Designing a nanobody against a DUF4240 domain-containing protein

The binder covers a helical surface of a DUF4240 domain-containing protein from Nonomuraea, where aromatic and aliphatic side chains lie among charged ones. All structures and binding outcomes here come from prediction, not measurement.

Target: MPKVTRDEFWAILAERPTLDELVATLSRLTAREIAAFDGHLADCRLAAHRADLWGAAYLINNGCSDDGFDYFRCWLVAQGRAVYEAALADPDSLAGHGPVRSSIAGDLGACEYEDFMYAPEWAHRQLTGRGLPEGGGAYPRLGRFWDFNDDDEMRRRYPRLMALLDESDAIA

Starting nanobody: EVQLVESGGGQVETGGSLRLSCQASGSTSSIKFMAWFRQRPGKEREFVATIFGGSGSATYGSSVKGRFTISRDNAKSTVYLQMNSLKPEDTAVYYCYAWSPGGDSWGQGTQVTVSS

This is the structural model for those sequences.
Amino acid sequence: MPKVTRDEFWAILAERPTLDELVATLSRLTAREIAAFDGHLADCRLAAHRADLWGAAYLINNGCSDDGFDYFRCWLVAQGRAVYEAALADPDSLAGHGPVRSSIAGDLGACEYEDFMYAPEWAHRQLTGRGLPEGGGAYPRLGRFWDFNDDDEMRRRYPRLMALLDESDAIA
Amino acid sequence: EVQLVESGGGQVETGGSLRLSCQASGSTSSIKFMAWFRQRPGKEREFVATIFGGSGSATYGSSVKGRFTISRDNAKSTVYLQMNSLKPEDTAVYYCYAWSPGGDSWGQGTQVTVSS
């Protein structure tokens, strides 16, 4: 029975820890508990592996490669349960999220968090000298995408994010 | 393949400072984090500090936090360990470590000796 439940996973993320704080927390766990945390992170990233979230990431980050989308999904999980679940329900809800607004305004960098993806690997290695168990296979391929450069399509799908981008352009 | 070469070790008095360097070569763009470990006499190798490749965020072992600072120069593919307020307990061989999804690498080590 893993000791880190999904609720405990979200509790660890609830105060949006810095990377240092996250690693410190993970380093107090057992190897099995770190693996369980990583498993929940992987599950959340898989559930967010969707074309509609990719389109939102494309707008927010001014483009989004495969690697960029991995980093965006890690970032999304790190925002905490409420933001994560709202975005899965409606990716356009991210227009109301302060860090997204700041990123689009140019006051913060891209909404990407690659280092978060590797924190459990590091914690496990510094504890045991060995890597986390290798996970399952590749993510399922997404079906056909719409054109993320199609302004009319993106305005239909993401009216709030597009309005925010329009505001940023007008001020610039 | 990543190769790591440490330098900057030596002898210093209690309260003194040293700066270790670790230069990486080979497939350095694949490295996701780098770290320093140390092995004190008669002890197992222990974690000292880590720096992550993305943000440059750092983490520290409890015995060195506040005294040691890890940093990097990406142009030189080099990671540094600034060691201040050194104590005799810091006497150890210090090893550079690098990790990528393709594997890990260790340096040969550099001796640090802190005299009373």
């Amino acid at each position: 029975m893993p000791k880190v439940t999904r609720d405990e996973f979200w509790a660890i993320l609830a105060e949006r820890p810095t990377l240092d704080e996250l690693v410190a927390t993970l380093s107090r766990l057992t190897a099995r508990e770190i693996a369980a945390f990583d498993g929940h992170l992987a599950d959340c990233r898989l559930a967010a592996h969707r074309a509609d979230l990719w389109g939102a990431a494309y707008l927010i980050n001014n483009g989004c490669s495969d690697d960029g989308f991995d980093y965006f999904r890690c970032w999304l999980v790190a925002q905490g349960r409420a933001v994560y679940e709202a975005a899965l329900a409606d990716p356009d809800s991210l227009a109301g999220h302060g860090p997204v607004r700041s990123s689009i305004a140019g006051d913060l960098g891209a909404c990407e968090y690659e280092d978060f993806m590797y924190a459990p690997e590091w914690a496990h290695r510094q504890l045991t000298g060995r890597g986390l168990p290798e996970g399952g296979g590749a993510y399922p391929r997404l079906g056909r995408f719409w054109d993320f450069n199609d302004d009319d399509e993106m305005r239909r799908r993401y009216p709030r994010l597009m309005a925010l981008l329009d505001e940023s352009d007008a001020i610039a | 393949e990543v190769q790591l070469v440490e330098s900057g070790g030596g002898q210093v008095e209690t309260g003194g400072s040293l700066r270790l360097s670790c230069q990486a070569s080979g497939s350095t763009s694949s490295i996701k984090f780098m770290a320093w470990f140390r092995q004190r006499p008669g002890k197992e190798r222990e974690f000292v500090a880590t720096i992550f490749g993305g943000s440059g965020s750092a983490t520290y072992g409890s015995s060195v936090k506040g005294r040691f600072t890890i940093s990097r120069d990406n142009a030189k593919s080099t990671v540094y360990l600034q060691m201040n307020s050194l104590k005799p307990e810091d006497t150890a061989v210090y090893y550079c470590y690098a990790w990528s999804p393709g594997g890990d690498s260790w340096g040969q080590g550099t001796q640090v000796t802190v005299s009373s």

Numbering is sequential along each chain, not by an antibody scheme. Mutations are always the binder's, and the starting design is the first running best.

1. Binder Phe52 in CDR2 lies against target Leu19, Val23, Asp115, Tyr118, Ala119 and Trp122. Gly53 grazes target Asp115, and Trp99 in CDR3 meets target Tyr118, Glu121 and Arg125. Does F52W+G53R+W99Y reduce affinity? Yes, predicted affinity falls sharply. No reliable pose emerges, so the responsible mutation is unclear.

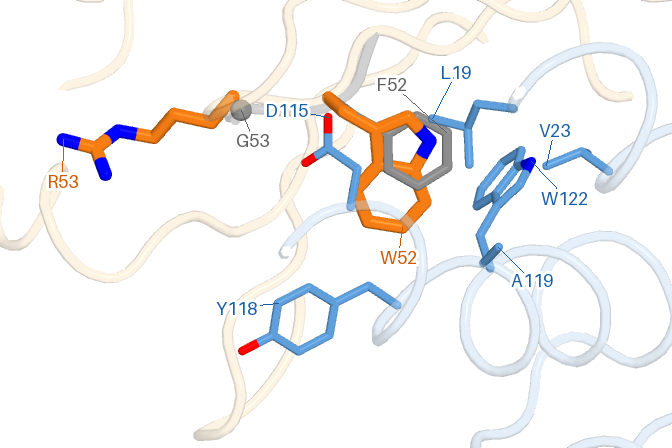
F52W+G53R overlaid on the earlier pose near target Asp115 and Trp122, with old side chains gray, new ones orange and target residues blue. In every panel, a dashed line is a polar contact in that particular model; a bond that most other predictions lack is treated as absent in the text.

2. What affinity change is expected for F52L+S57W, which alters the same phenylalanine and a serine resting on target Leu19? A large decrease. The binder finds no convincing placement. Leucine may underfill the hydrophobic site, or tryptophan may crowd its edge.

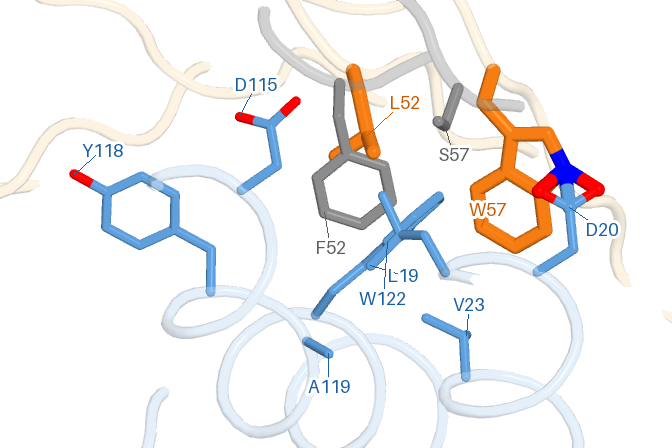
F52L+S57W beside target Leu19, Val23 and Trp122.

3. Binder Ala35 touches target Trp122, Tyr97 brushes target Trp122 and Arg125, and Asp104 forms a salt bridge with that arginine. How would A35H+Y97F+D104Q compare with the running best? Its predicted affinity is far lower, and its pose uncertain. Losing the charge pair or crowding the tryptophan could contribute.

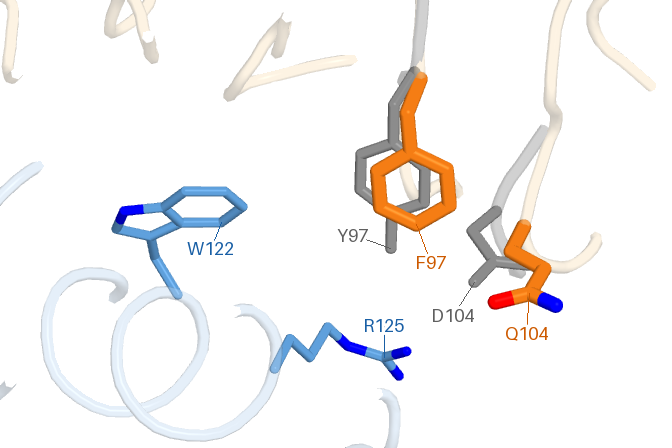
D104Q+Y97F on the earlier pose, by target Trp122 and Arg125.

4. Does F52W+S57G, at the central phenylalanine and the serine on target Leu19, leave binding unchanged? No, predicted binding goes up, and this becomes the running best. Trp52 keeps the phenylalanine's partners except target Tyr118, while Gly57 makes no lasting contact. Binder Thr59 trades target Asp20 for Trp122, which binder Ala35 and Phe37 no longer touch. The larger ring may fill the site better, though neither mutation is tested alone.

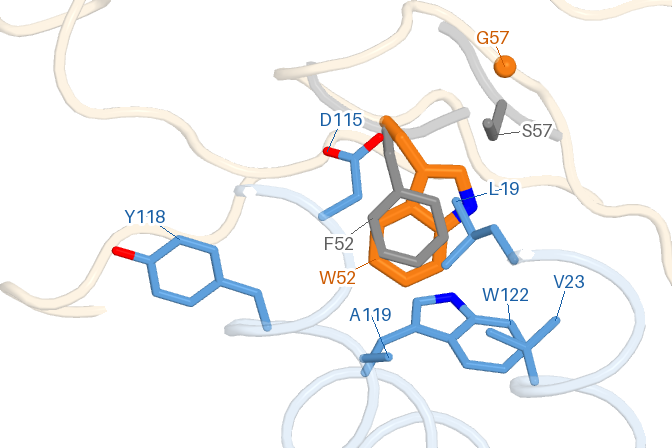
F52W+S57G near target Leu19, Val23 and Trp122.

5. Binder Phe33 in CDR1 rests on target Trp122, and Gly53 skims target Asp115. Is it true that F33P+G53A would favor binding? No, it is predicted to disfavor binding strongly. Pro33 still touches the tryptophan and some contacts appear elsewhere, but binder Trp52 loses target Val23 and Ala119, and binder Phe47 loses target Trp122. Stiffer loops may seat the aromatics poorly.

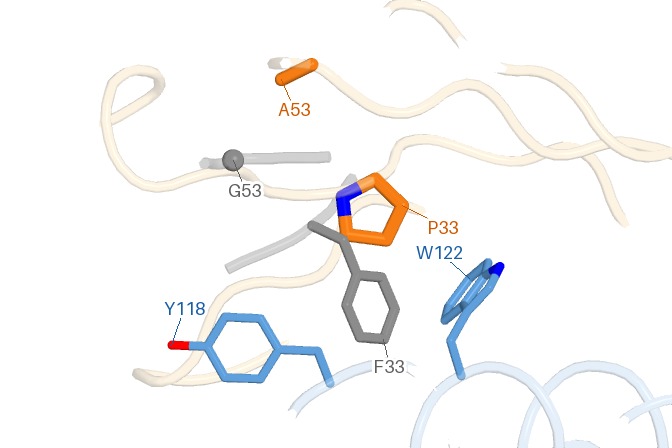
F33P+G53A with target Tyr118 and Trp122.

6. Binder Gly54 and Ser55 hydrogen-bond to target Asp115, while Trp99 lies along target Tyr118, Glu121 and Arg125. What would you expect from G54F+S55G+W99E? Weaker binding, probably. The modelled pose changes: Phe54 meets target Arg101, Glu99 pairs with target Arg16, and Gly55 has no steady partner. These contacts apparently cannot replace the original ones.

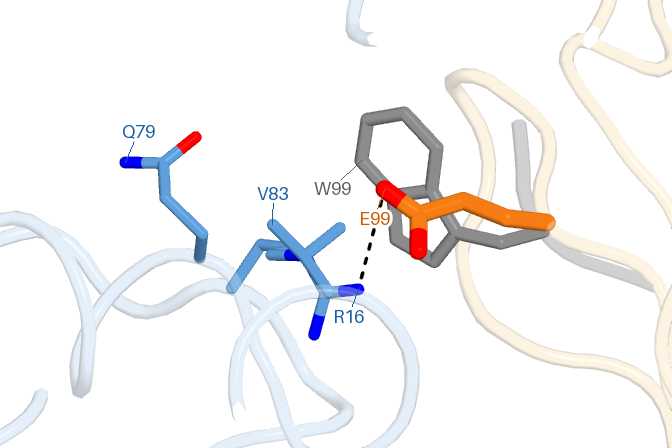
W99E near target Arg16, Gln79 and Val83, with the old binder laid onto the new pose.

7. Does G54S+S55T, at the two residues holding target Asp115, reduce affinity? Yes, computed affinity drops steeply. Yet the hydrogen bonds survive, and binder Trp52 regains target Tyr118. The contacts do not explain this loss.

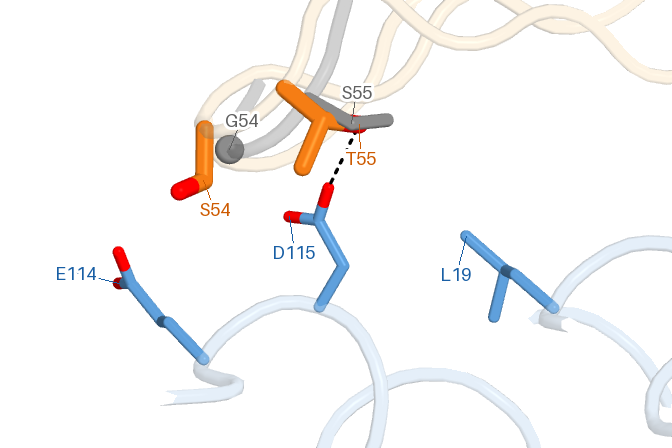
S55T+G54S beside target Leu19, Glu114 and Asp115.

8. G54H+S55E+W99K replaces those same partners of target Asp115 and the tryptophan on target Tyr118. What is the expected affinity change? A large decrease, with no dependable pose. Glutamate could repel the aspartate, and lysine lacks the broad ring it replaces.

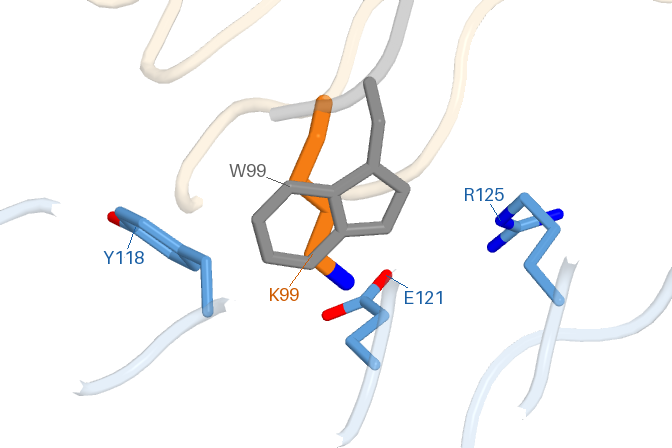
W99K with target Tyr118, Glu121 and Arg125.

9. Binder Lys32 forms a salt bridge with target Glu114 and, like Pro101, touches target Tyr118. Gly54 bonds to target Asp115 through its backbone. How would K32L+G54S+P101V compare? Predicted affinity is much lower, and the placement is unresolved. Leucine cannot keep the salt bridge, which may be part of the cost.

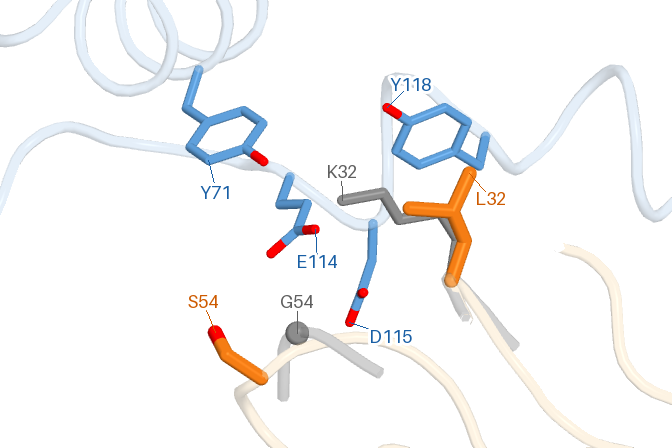
K32L+G54S on the earlier pose, near target Glu114, Asp115 and Tyr118.

10. Does W52F+W99Y+P101K, changing the central tryptophan and two CDR3 residues on target Tyr118, leave binding unchanged? No, predicted binding goes far down. Phe52 and Tyr99 keep their predecessors' partners, but Lys101 only grazes target Tyr118, and binder Thr59 leaves target Trp122. Smaller rings and the missing proline may loosen the fit.

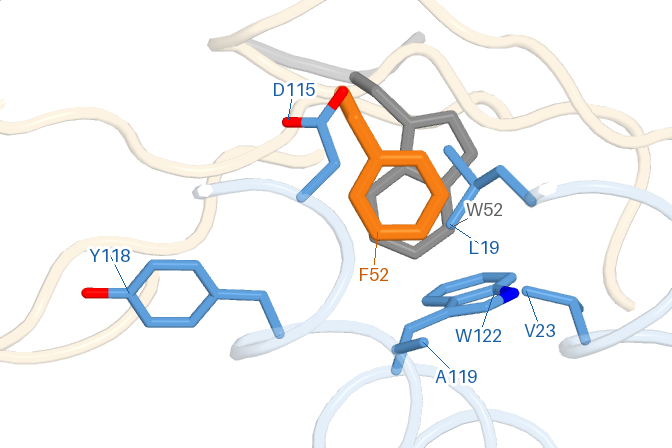
W52F among target Leu19, Val23, Tyr118 and Trp122.

11. Binder Thr59 touches target Trp122, Pro101 touches target Tyr118, and Asp104 pairs with target Arg125. Would T59R+P101I+D104R favor binding? No, it would strongly disfavor binding in the model, which yields no trustworthy pose. Arg104 plausibly turns an attraction into a repulsion.

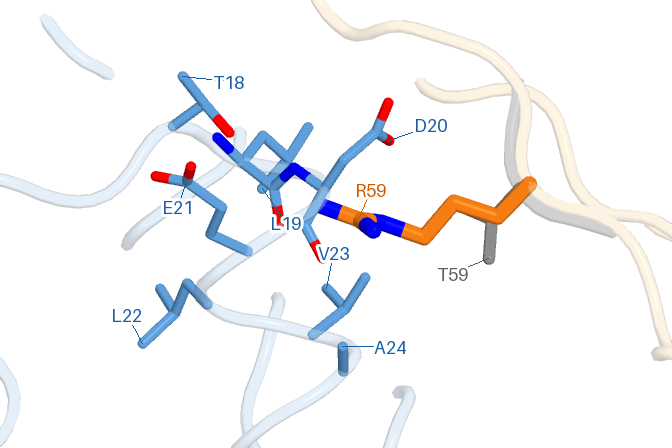
T59R on the earlier pose, near target Leu19, Asp20 and Val23.

12. Binder Phe33 contacts target Trp122, Ser55 bonds to target Asp115, and Tyr97 now hydrogen-bonds to target Arg125. What would you expect from F33Y+S55D+Y97I? Expect much weaker binding. No clear pose forms. Asp55 would put two negative charges together, and isoleucine lacks tyrosine's hydroxyl, so either could matter.

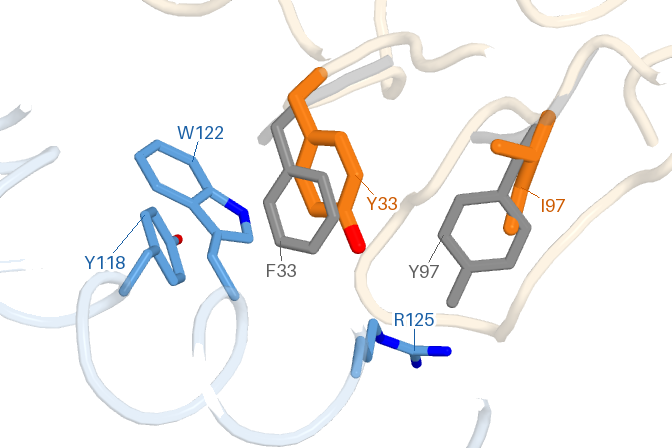
F33Y+Y97I with target Tyr118, Trp122 and Arg125.

13. Does F33W+T59M+W99Q, replacing two residues on target Trp122 and the ring on target Tyr118, reduce affinity? Yes, predicted affinity decreases greatly, and the binder has no settled position. Extra bulk around the target's tryptophan is one possible cause.

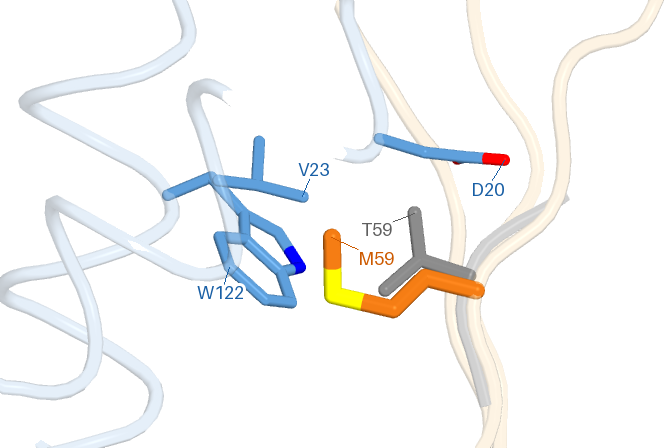
T59M on the earlier pose, by target Asp20, Val23 and Trp122.

14. S55H+Y97K+P101I changes residues touching target Asp115, Arg125 and Tyr118, respectively. What affinity change is expected? A steep decrease, again without a credible pose. Histidine may be too large beside the aspartate, and lysine may repel the arginine.

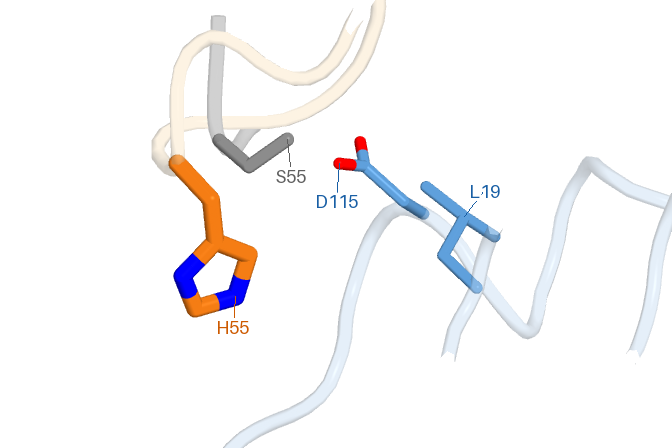
S55H on the earlier pose, by target Leu19 and Asp115.

15. Imagine F33I+W99N, which removes the rings lying on target Trp122 and Tyr118. How would its affinity compare? It is predicted to be about the same, and the running best stays. The pose differs, however: Ile33 touches target Ala82, and Asn99 hydrogen-bonds to target Arg16. The tie therefore does not show that the original site can spare these rings.

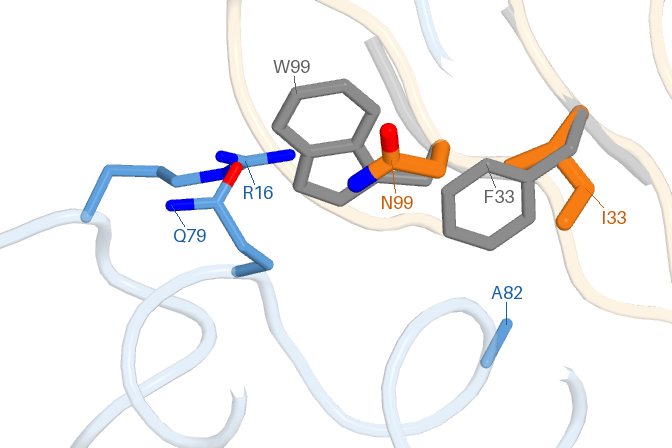
W99N+F33I near target Arg16, Gln79 and Ala82, with the old binder laid onto the new pose.

16. Binder Phe33 sits on target Trp122, Gly54 bonds to target Asp115, and Gly57 has no steady contact. Does F33Y+G54S+G57S leave binding unchanged? No, predicted binding rises, giving a new running best. Tyr33 keeps its contact and adds a hydrogen bond to target Glu121. Ser54 retains the backbone bond and reaches target Glu114, while the restored Ser57 brushes target Leu19. Binder Trp99 also bonds to target Glu121, though it leaves target Arg125, and binder Trp52 regains target Tyr118. The added polar contacts may help, but F33Y and G54S also appear in losing variants, so credit belongs to the combination.

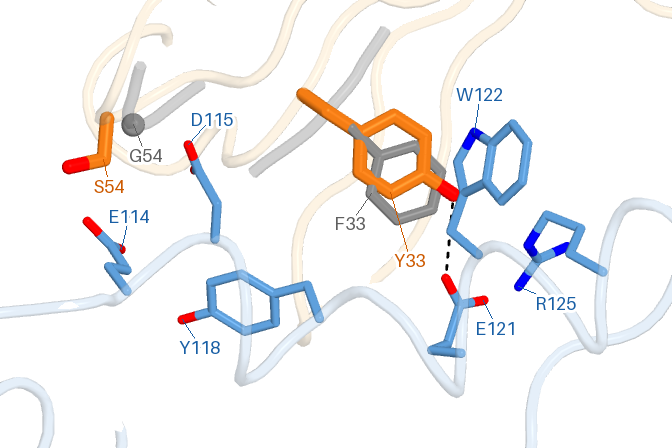
F33Y+G54S with target Glu114, Asp115, Glu121 and Trp122.

17. Binder Ser55 bonds to target Asp115 through backbone and side chain, and Asp104 pairs with target Arg125. Would S55P+D104Q favor binding? No, the prediction strongly disfavors it. The pose shifts, Pro55 holds no steady contact, and Gln104 offers only a hydrogen bond to the arginine. Binder Tyr33 loses its bond to target Glu121, and binder Thr50 its bond to target Trp122. Proline has neither a backbone NH nor a hydroxyl to donate, which likely contributes.

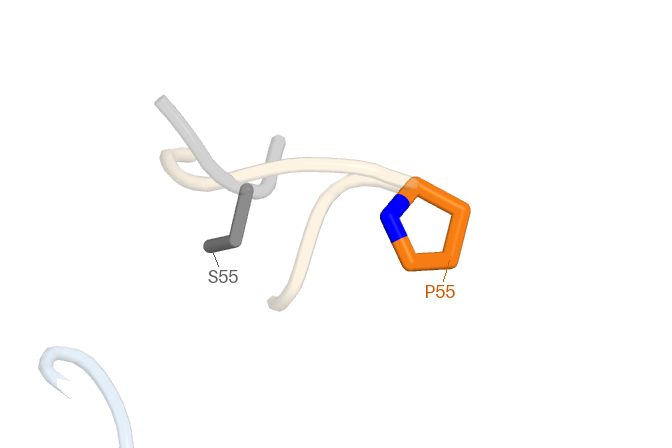
S55P, with the old binder laid onto the new pose and no target residue close enough to draw.

The best design is variant 16, which differs from the start by F33Y+F52W+G54S. Its predicted binding is far better than the start's, and its modelled interface is moderately confident.

Final nanobody: EVQLVESGGGQVETGGSLRLSCQASGSTSSIKYMAWFRQRPGKEREFVATIWGSSGSATYGSSVKGRFTISRDNAKSTVYLQMNSLKPEDTAVYYCYAWSPGGDSWGQGTQVTVSS

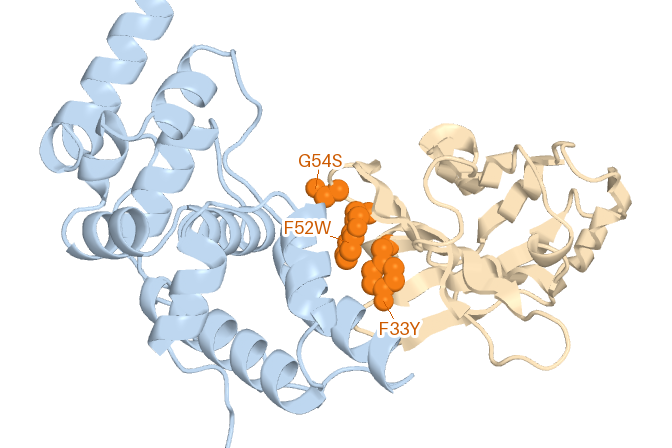
The final complex, with the target pale blue, the binder pale orange and side chains that differ from the start as orange spheres.

The predictions favor a large aromatic at binder position 52, against target Leu19, Val23, Tyr118, Ala119 and Trp122, with binder Tyr33, Phe47, Thr50 and Thr59 also surrounding that tryptophan. Binder Trp99 and Pro101 cover target Tyr118. Around this core, they favor matched polar partners: Lys32 for target Glu114, small serines at 54 and 55 for target Asp115, Tyr33 and Trp99 for target Glu121, and Tyr97 and Asp104 for target Arg125.

They argue against replacing binder Ser55, shrinking Trp99, removing the charge of Asp104, or placing like charges beside target Asp115 or Arg125. Every variant combines mutations, so these preferences are inferences about each position.